Side-chain substitutions in a minibinder against an ester cyclase

A protein surface that mixes greasy and charged side chains sets a binder two tasks: it must shield the nonpolar groups from water while leaving the polar ones either solvated or paired. This site on an ester cyclase from Chloroflexota is such a surface, with tryptophan, methionine and leucine alongside arginine, glutamate and loop backbone.

The target sequence is: MGEDDVTLEENKSVVRRYYEEVHGGAIDVLEQFVDSDCMLHGWGSERRVTLAEARQELIGQRTGFPDWKIEVHKLVAEGDIVASDLTITGTHLGHFRQHAPTGKQVRFSGTFMDRVVNGKIVEMWHRPDFLRMLMQIGAVPEDIMGW

The starting design, a minibinder of 67 residues, is: FDYIQFFKDVQDDVKSGKADAEELEEVIKETEEMVKNPPDPYNPDLLVALELFQELLVILKEHEANQ

Backbone model:
């Protein structure tokens, strides 16, 4: 009984610390949180992500948004899965992907699930609201669907 | 690759009548295949573009029904 509860709390701690610390700028400790052969899911696809690729994404995020920060609002855990409700904030002060800096502030939500095995994230289901972020920086006009 | 500009280019073709619903459905299918095997480096603007294409198809079919 208590061993399962301890594991669930440990898994939540790994996930919370990953989002607060690594996405908060501690990129050098990425490998303490993410397995070297992690699986990333997006809208029914799956892709193996190396630590080098994950590090480059984190660097790219911080290059575009030097104040990139994740606030974790709610964590629930069952089995080896942790589900998170979170908000991402930042100021678009550098190049991010093909987008030149706009100086605009962003605030957008995400619903993320992560599988944790032996204290490391091995599988990710990440659903950030990138459309909202792109609208906030002006890359997607508010009236893009206008006829 | 600028996935948002790609969407805008296809949208322009749809609005001008250079592309119809069948052609847009083919673009969606091709984009869905790209989501399954995304090009390097991975750019999740691809997922935003797919969402926008799907919304564009809904609007196009409604527009065609209303003439």
């Amino acid at each position: 009984m208590g061993e399962d509860d301890v594991t669930l709390e440990e898994n939540k701690s790994v996930v919370r610390r990953y989002y607060e610390e690594v996405h908060g700028g501690a990129i050098d400790v990425l490998e303490q949180f993410v397995d070297s052969d992690c699986m990333l899911h997006g809208w029914g696809s799956e892709r193996r992500v190396t630590l080098a690729e994950a590090r480059q994404e984190l660097i790219g995020q911080r290059t575009g948004f030097p104040d990139w920060k994740i606030e974790v609002h709610k964590l629930v855990a069952e089995g080896d899965i942790v589900a998170s409700d979170l908000t991402i904030t930042g100021t678009h002060l550098g190049h991010f992907r093909q987008h030149a800096p706009t100086g605009k502030q962003v605030r957008f939500s995400g619903t993320f699930m992560d599988r944790v095995v032996n204290g490391k994230i091995v599988e990710m289901w990440h659903r950030p609201d990138f459309l909202r972020m792109l609208m906030q920086i002006g890359a997607v006009p508010e009236d893009i669907m206008g006829w | 690759f600028d996935y948002i500009q790609f969407f805008k280019d296809v949208q322009d073709d749809v609005k001008s009548g250079k592309a119809d619903a069948e052609e847009l459905e083919e673009v969606i299918k091709e984009t869905e295949e790209m989501v399954k095997n995304p090009p390097d480096p991975y750019n999740p603007d691809l997922l935003v573009a797919l969402e926008l294409f799907q919304e564009l198809l809904v609007i196009l079919k409604e527009h065609e029904a209303n003439q």

All structures and binding effects described here are computed predictions, with no laboratory measurement behind them. Each variant is made from, and compared with, the working design, which is replaced only when a variant ranks higher. Substitutions are always in the binder.

The first variant combines Lys15 to Ile with Val48 to Ala. Lys15, in the first helix, hydrogen bonds to the backbone of target Gly146 and lies against Trp147; Val48, in the third helix, meets target Phe130, Leu131 and Leu134. The variant ranks lower and cannot be placed reliably on the target. Either the lost hydrogen bond donor or the smaller nonpolar surface could be responsible.

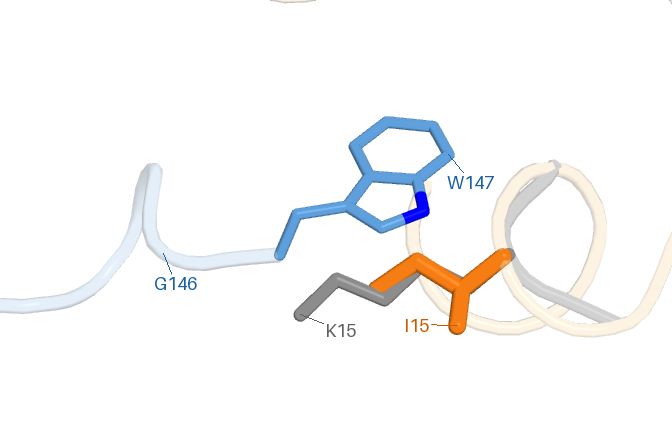
Lys15 to Ile near target Gly146 and Trp147, overlaid on the earlier pose, with the old side chain gray, the new one orange and target residues blue. The close-ups each come from a single predicted structure, whose polar contacts are dashed; the discussion ignores those that don't recur across predictions.

Val48 to Ala is next paired with Leu47 to Met, at a neighbouring position that touches target Trp43. The pair is predicted to be deleterious, and its pose is uncertain. Suspicion falls on the alanine common to both variants, although it is never tested alone.

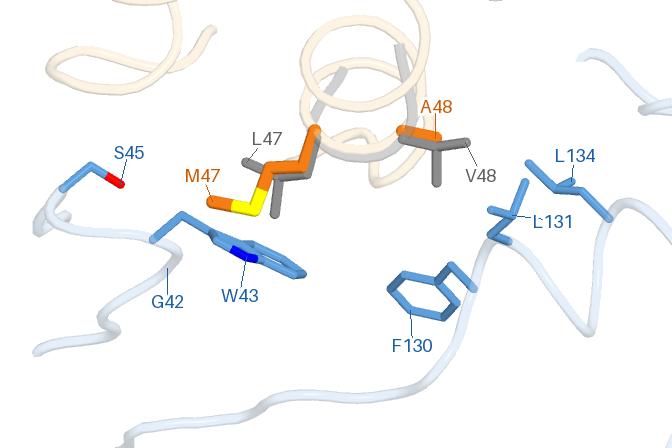
Val48 to Ala and Leu47 to Met on the earlier pose, with target Trp43, Phe130, Leu131 and Leu134.

Leu52 to Asp changes a third-helix residue resting on target Ile144. The modelled interaction gets weaker, with no dependable pose. A carboxylate in these nonpolar surroundings would probably give up water without gaining a partner.

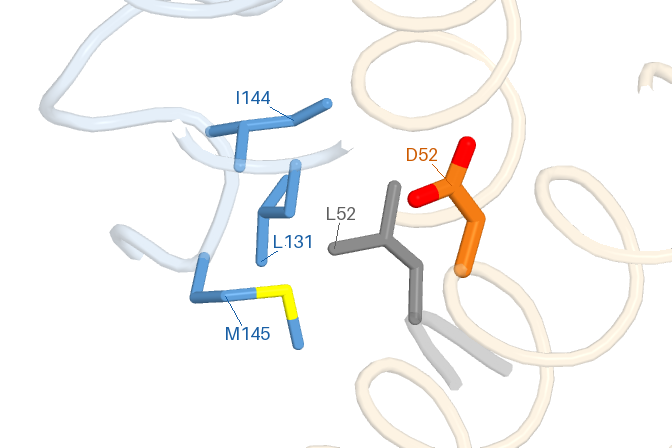
Leu52 to Asp on the earlier pose, with target Leu131, Ile144 and Met145.

Ile4 to Trp comes with Asp45 to Leu. Ile4, in the first helix, contacts target Leu134 and Val140, while Asp45, early in the third, forms a salt bridge with target Arg97 and hydrogen bonds to Gln98 and His99. This variant ranks lower, and its placement is unresolved. Leucine cannot make those polar bonds, and tryptophan may be too bulky.

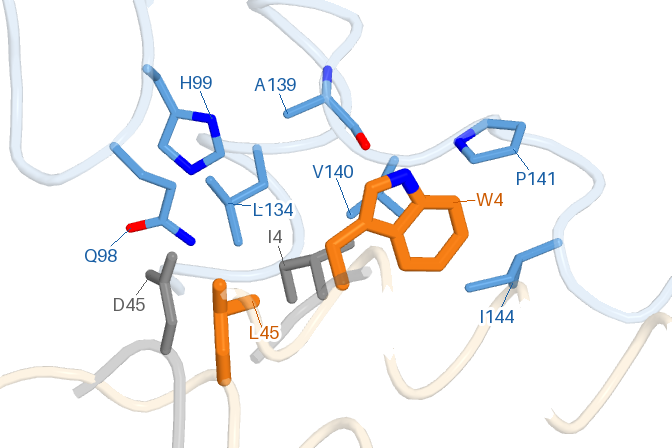
Ile4 to Trp and Asp45 to Leu, with target Gln98, His99, Leu134 and Val140.

Val14 to Met and Leu56 to Val alter the first and third helices. Val14 lies against target Trp147, and Leu56 grazes target Met145 and Trp147. The combination is predicted to be deleterious. No trustworthy pose is available to explain why.

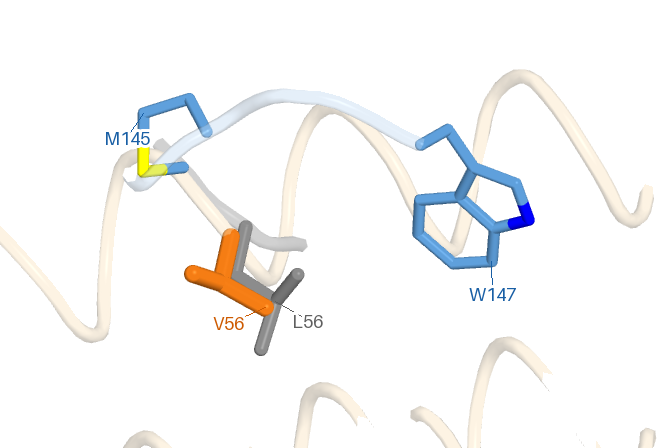
Leu56 to Val on the earlier pose, with target Met145 and Trp147.

Leu56 to Pro is then joined by Tyr42 to Phe, at a loop position touching target Arg47. The variant ranks lower and has no well-defined pose. Proline may disrupt the third helix, though the missing tyrosine hydroxyl could also matter.

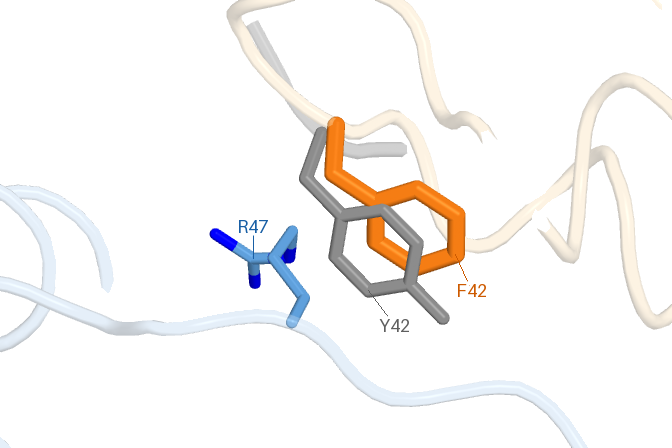
Tyr42 to Phe on the earlier pose, beside target Arg47.

Ile59 to Val shortens a third-helix side chain that contacts target Met145 and Trp147. The substitution is predicted to be beneficial and enters the working design. Val59 still meets Trp147, and binder Leu52 now reaches Met145, suggesting that the smaller residue lets the helix settle differently against the target's C-terminal tail.

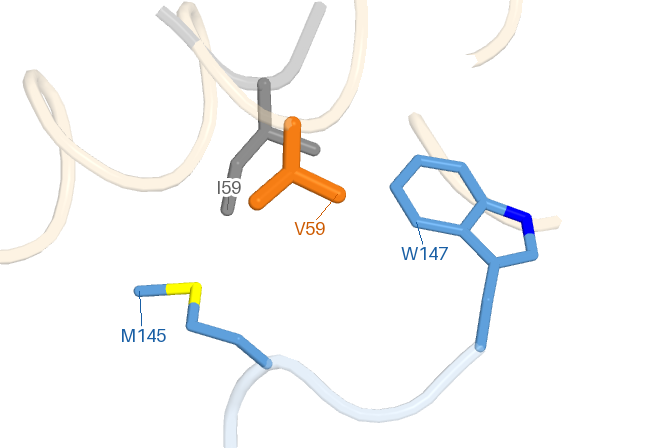
Ile59 to Val, with target Met145 and Trp147.

Leu52 to Lys and Leu56 to Tyr replace two leucines that now touch target Met145, with Leu52 also meeting target Val140. The modelled interaction gets much weaker, and no reliable pose emerges. Burying lysine may be costly, as inferred for aspartate at position 52, and tyrosine may add crowding.

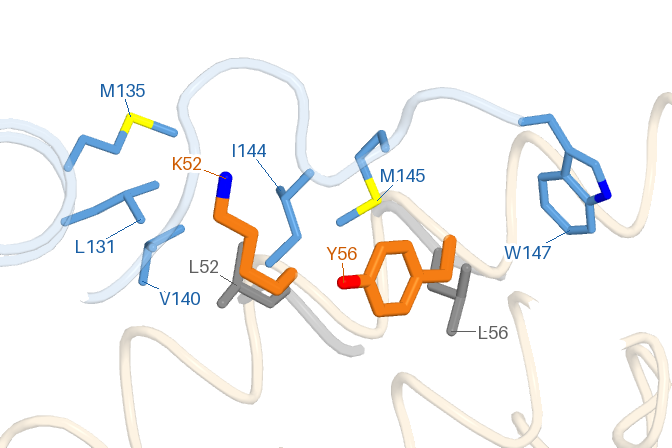
Leu52 to Lys and Leu56 to Tyr on the earlier pose, with target Leu131, Val140, Met145 and Trp147.

Leu60 to Arg changes another third-helix contact with target Trp147. The variant ranks lower. Arginine keeps that contact, and binder Val35 and Tyr42 gain others, so the contacts do not explain the result.

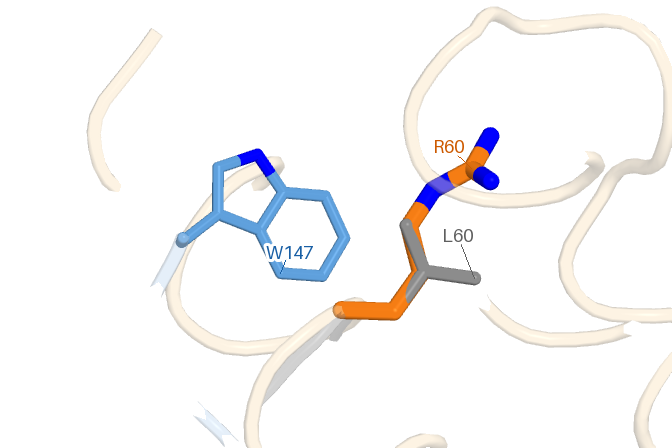
Leu60 to Arg beside target Trp147, with the earlier binder overlaid on the new pose.

Asp40 to Glu lengthens a loop residue that has no consistent target partner. The change is predicted to be neutral and is not kept. Binder Val35 gains a backbone hydrogen bond to target Ser45, but the glutamate remains unengaged, which may be why its length matters little.

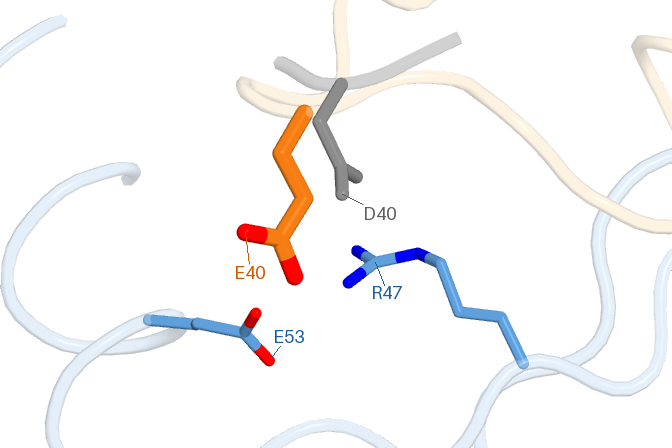
Asp40 to Glu, with target Arg47 and Glu53.

Gln11 to Lys is combined with Asn43 to Asp. Gln11, in the first helix, hydrogen bonds to the backbone of target Ile144, and the loop residue Asn43 to target Gln98. The modelled interaction gets stronger, and both substitutions are carried forward. Lys11 bonds to the backbone of target Ile144 and Gly146 and lies against Met145. Asp43 only brushes target Arg97, but binder Asp40 gains a salt bridge to it. Lysine's reach toward backbone carbonyls and the added negative charge near arginine are both plausible contributors.

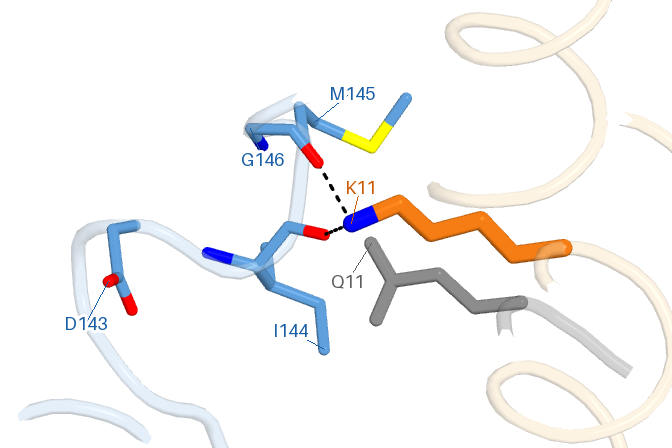
Gln11 to Lys, with target Asp143, Ile144, Met145 and Gly146.

The next variant carries Tyr42 to Leu and Val48 to Leu. Tyr42 now contacts target Val49, Ala54 and Glu57 and makes a backbone hydrogen bond to Arg97; Val48 still sits on target Phe130, Leu131 and Leu134. The variant ranks far lower and lacks a credible pose. The loop may need its ring, or leucine may overfill the space at position 48.

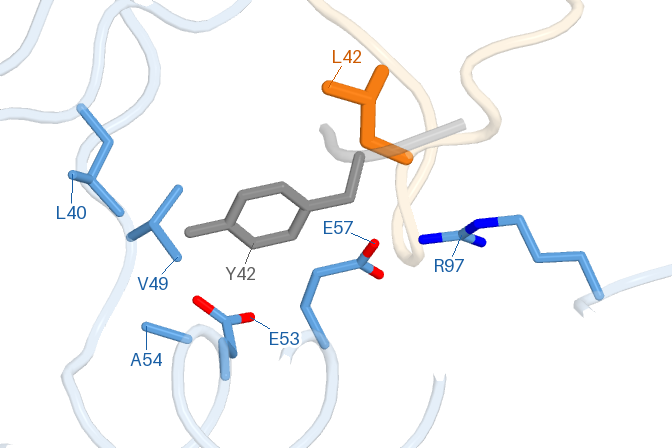
Tyr42 to Leu on the earlier pose, with target Val49, Ala54, Glu57 and Arg97.

Asp45 to Glu and Glu55 to His both fall in the third helix, where Asp45 hydrogen bonds to target His99 and Glu55 touches target Met145. The pair is predicted to be deleterious. Glu45 bonds to target Gln98 and His99, and His55 retains Met145, but binder Lys11 loses Met145 and binder Pro44 loses target Phe96. The cost may therefore be indirect.

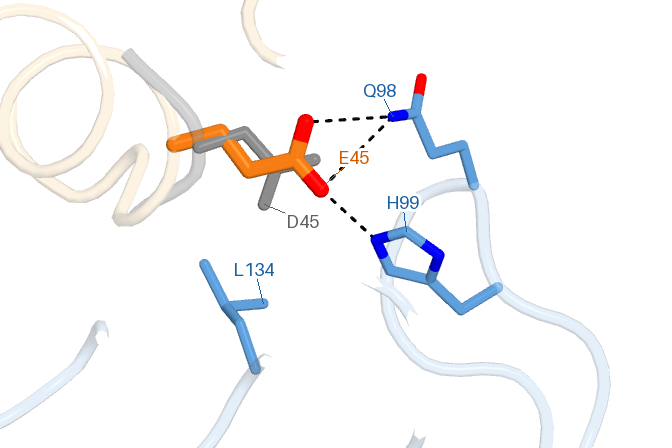
Asp45 to Glu, with target Gln98, His99 and Leu134.

Phe1 to Met accompanies Tyr42 to Gly. The terminal Phe1 only skims target Gln98, whereas Tyr42 lies across target Val49, Ala54 and Glu57. The modelled interaction gets far weaker, leaving the binder's position uncertain. Glycine removes the ring and loosens the loop, making it the likelier cause.

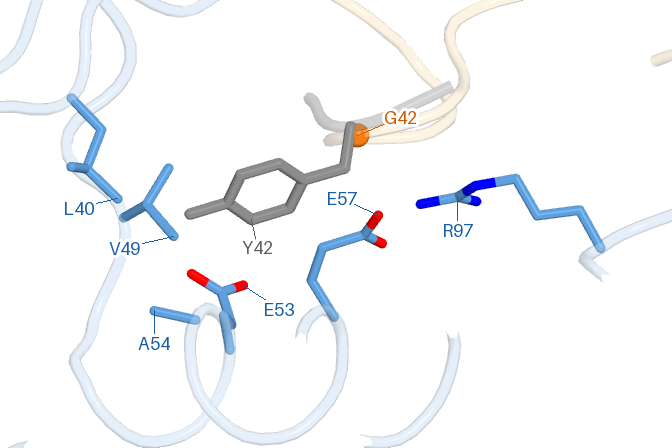
Tyr42 to Gly on the earlier pose, with target Val49, Ala54, Glu57 and Arg97.

Tyr42 to Asn replaces the same ring, together with His63 to Arg at a third-helix contact with target Trp147. This variant ranks far lower. Asn42 hydrogen bonds to target Arg47 and Arg63 stays on Trp147, but binder Pro41 and Pro44 lose target Val49 and Phe96, respectively. A small polar side chain seems a poor exchange for tyrosine's packing.

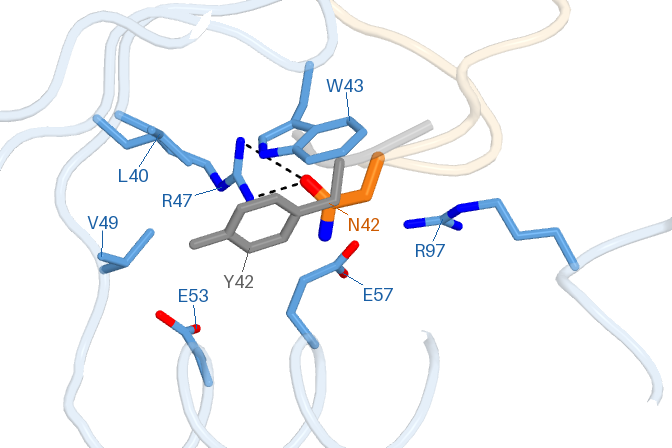
Tyr42 to Asn, with target Arg47, Val49, Glu57 and Arg97.

Tyr42 to Phe returns alongside Asn66 to Gln, at a third-helix position without a regular target partner. The combination is predicted to be strongly deleterious. Gln66 remains unengaged, Phe42 only grazes target Arg97, binder Asp40 loses its salt bridge, and binder Pro41 leaves target Arg47 and Val49. The tyrosine hydroxyl may help position the whole loop, although its effect is not isolated.

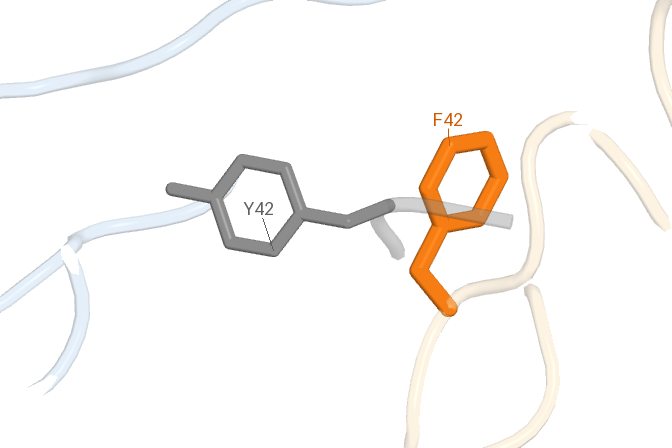
Tyr42 to Phe, with the earlier binder overlaid on the new pose and no target residue near enough to draw.

Pro38 to Ser and Pro41 to Leu replace two loop prolines, the first touching target Ser45 and the second target Arg47 and Val49. The variant ranks far higher and becomes the working design. Binder Ser38 and Asp40 make backbone hydrogen bonds to target Arg47, and Leu41 contacts target Leu40, Arg47, Val49 and Glu53. Binder Tyr42 trades target Val49 and Ala54 for Phe130. Proline restricts the backbone and lacks an amide hydrogen, so the two replacements may let the loop fit more closely while leucine adds nonpolar surface.

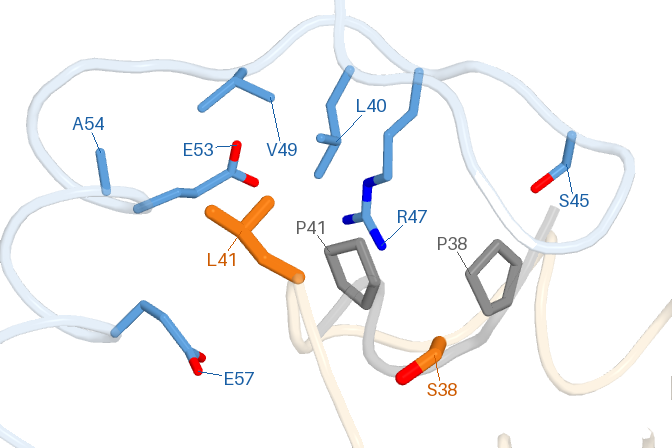
Pro41 to Leu and Pro38 to Ser, with target Leu40, Ser45, Arg47, Val49 and Glu53.

Lys11 to Val and Asp40 to Leu remove two charges. Lys11 bonds to the backbone of target Ile144 and Gly146, and Asp40 pairs with target Arg97. The modelled interaction gets weaker. Val11 scarcely reaches target Met145, and although the new leucine still touches Arg97, the salt bridges from binder positions 40 and 43 both disappear. Nonpolar contact apparently cannot replace these polar bonds.

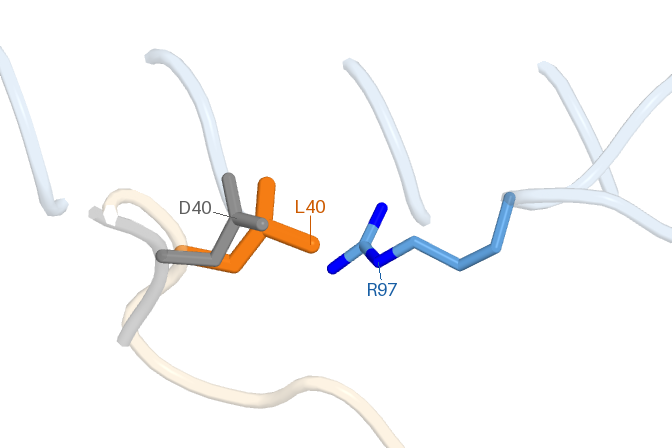
Asp40 to Leu, beside target Arg97.

The best design overall carries Gln11 to Lys, Pro38 to Ser, Pro41 to Leu, Asn43 to Asp and Ile59 to Val. It ranks far higher than the start, and its interface is predicted with confidence.

Its sequence is: FDYIQFFKDVKDDVKSGKADAEELEEVIKETEEMVKNSPDLYDPDLLVALELFQELLVVLKEHEANQ

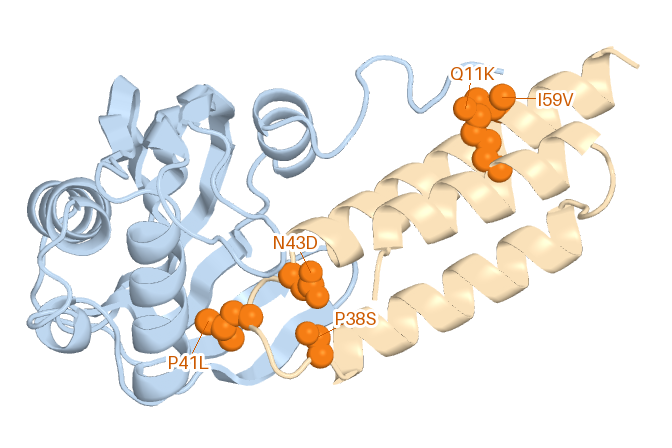
The final complex, with the target pale blue, the binder pale orange and side chains that differ from the start as orange spheres.

Against this target, the predictions favor nonpolar side chains of moderate size on the binder's helices: Val48 on target Phe130, Leu131 and Leu134, and Ile4, Val14, Leu52, Leu56 and Val59 along the target's tail from Val140 to Trp147. They favor long donors, Lys11 and Lys15, for the backbone of that tail, and short acids, Asp40, Asp43 and Asp45, for target Arg97 to His99. In the binder's loop they favor Ser38 and Leu41 together over the prolines, with tyrosine retained at 42.

The predictions disfavor charge at binder position 52, arginine at 60, proline within the third helix, nonpolar replacements for the polar anchors, and every tested replacement of Tyr42. Most of these preferences rest on paired substitutions, so they hold more firmly for the combinations than for any one residue.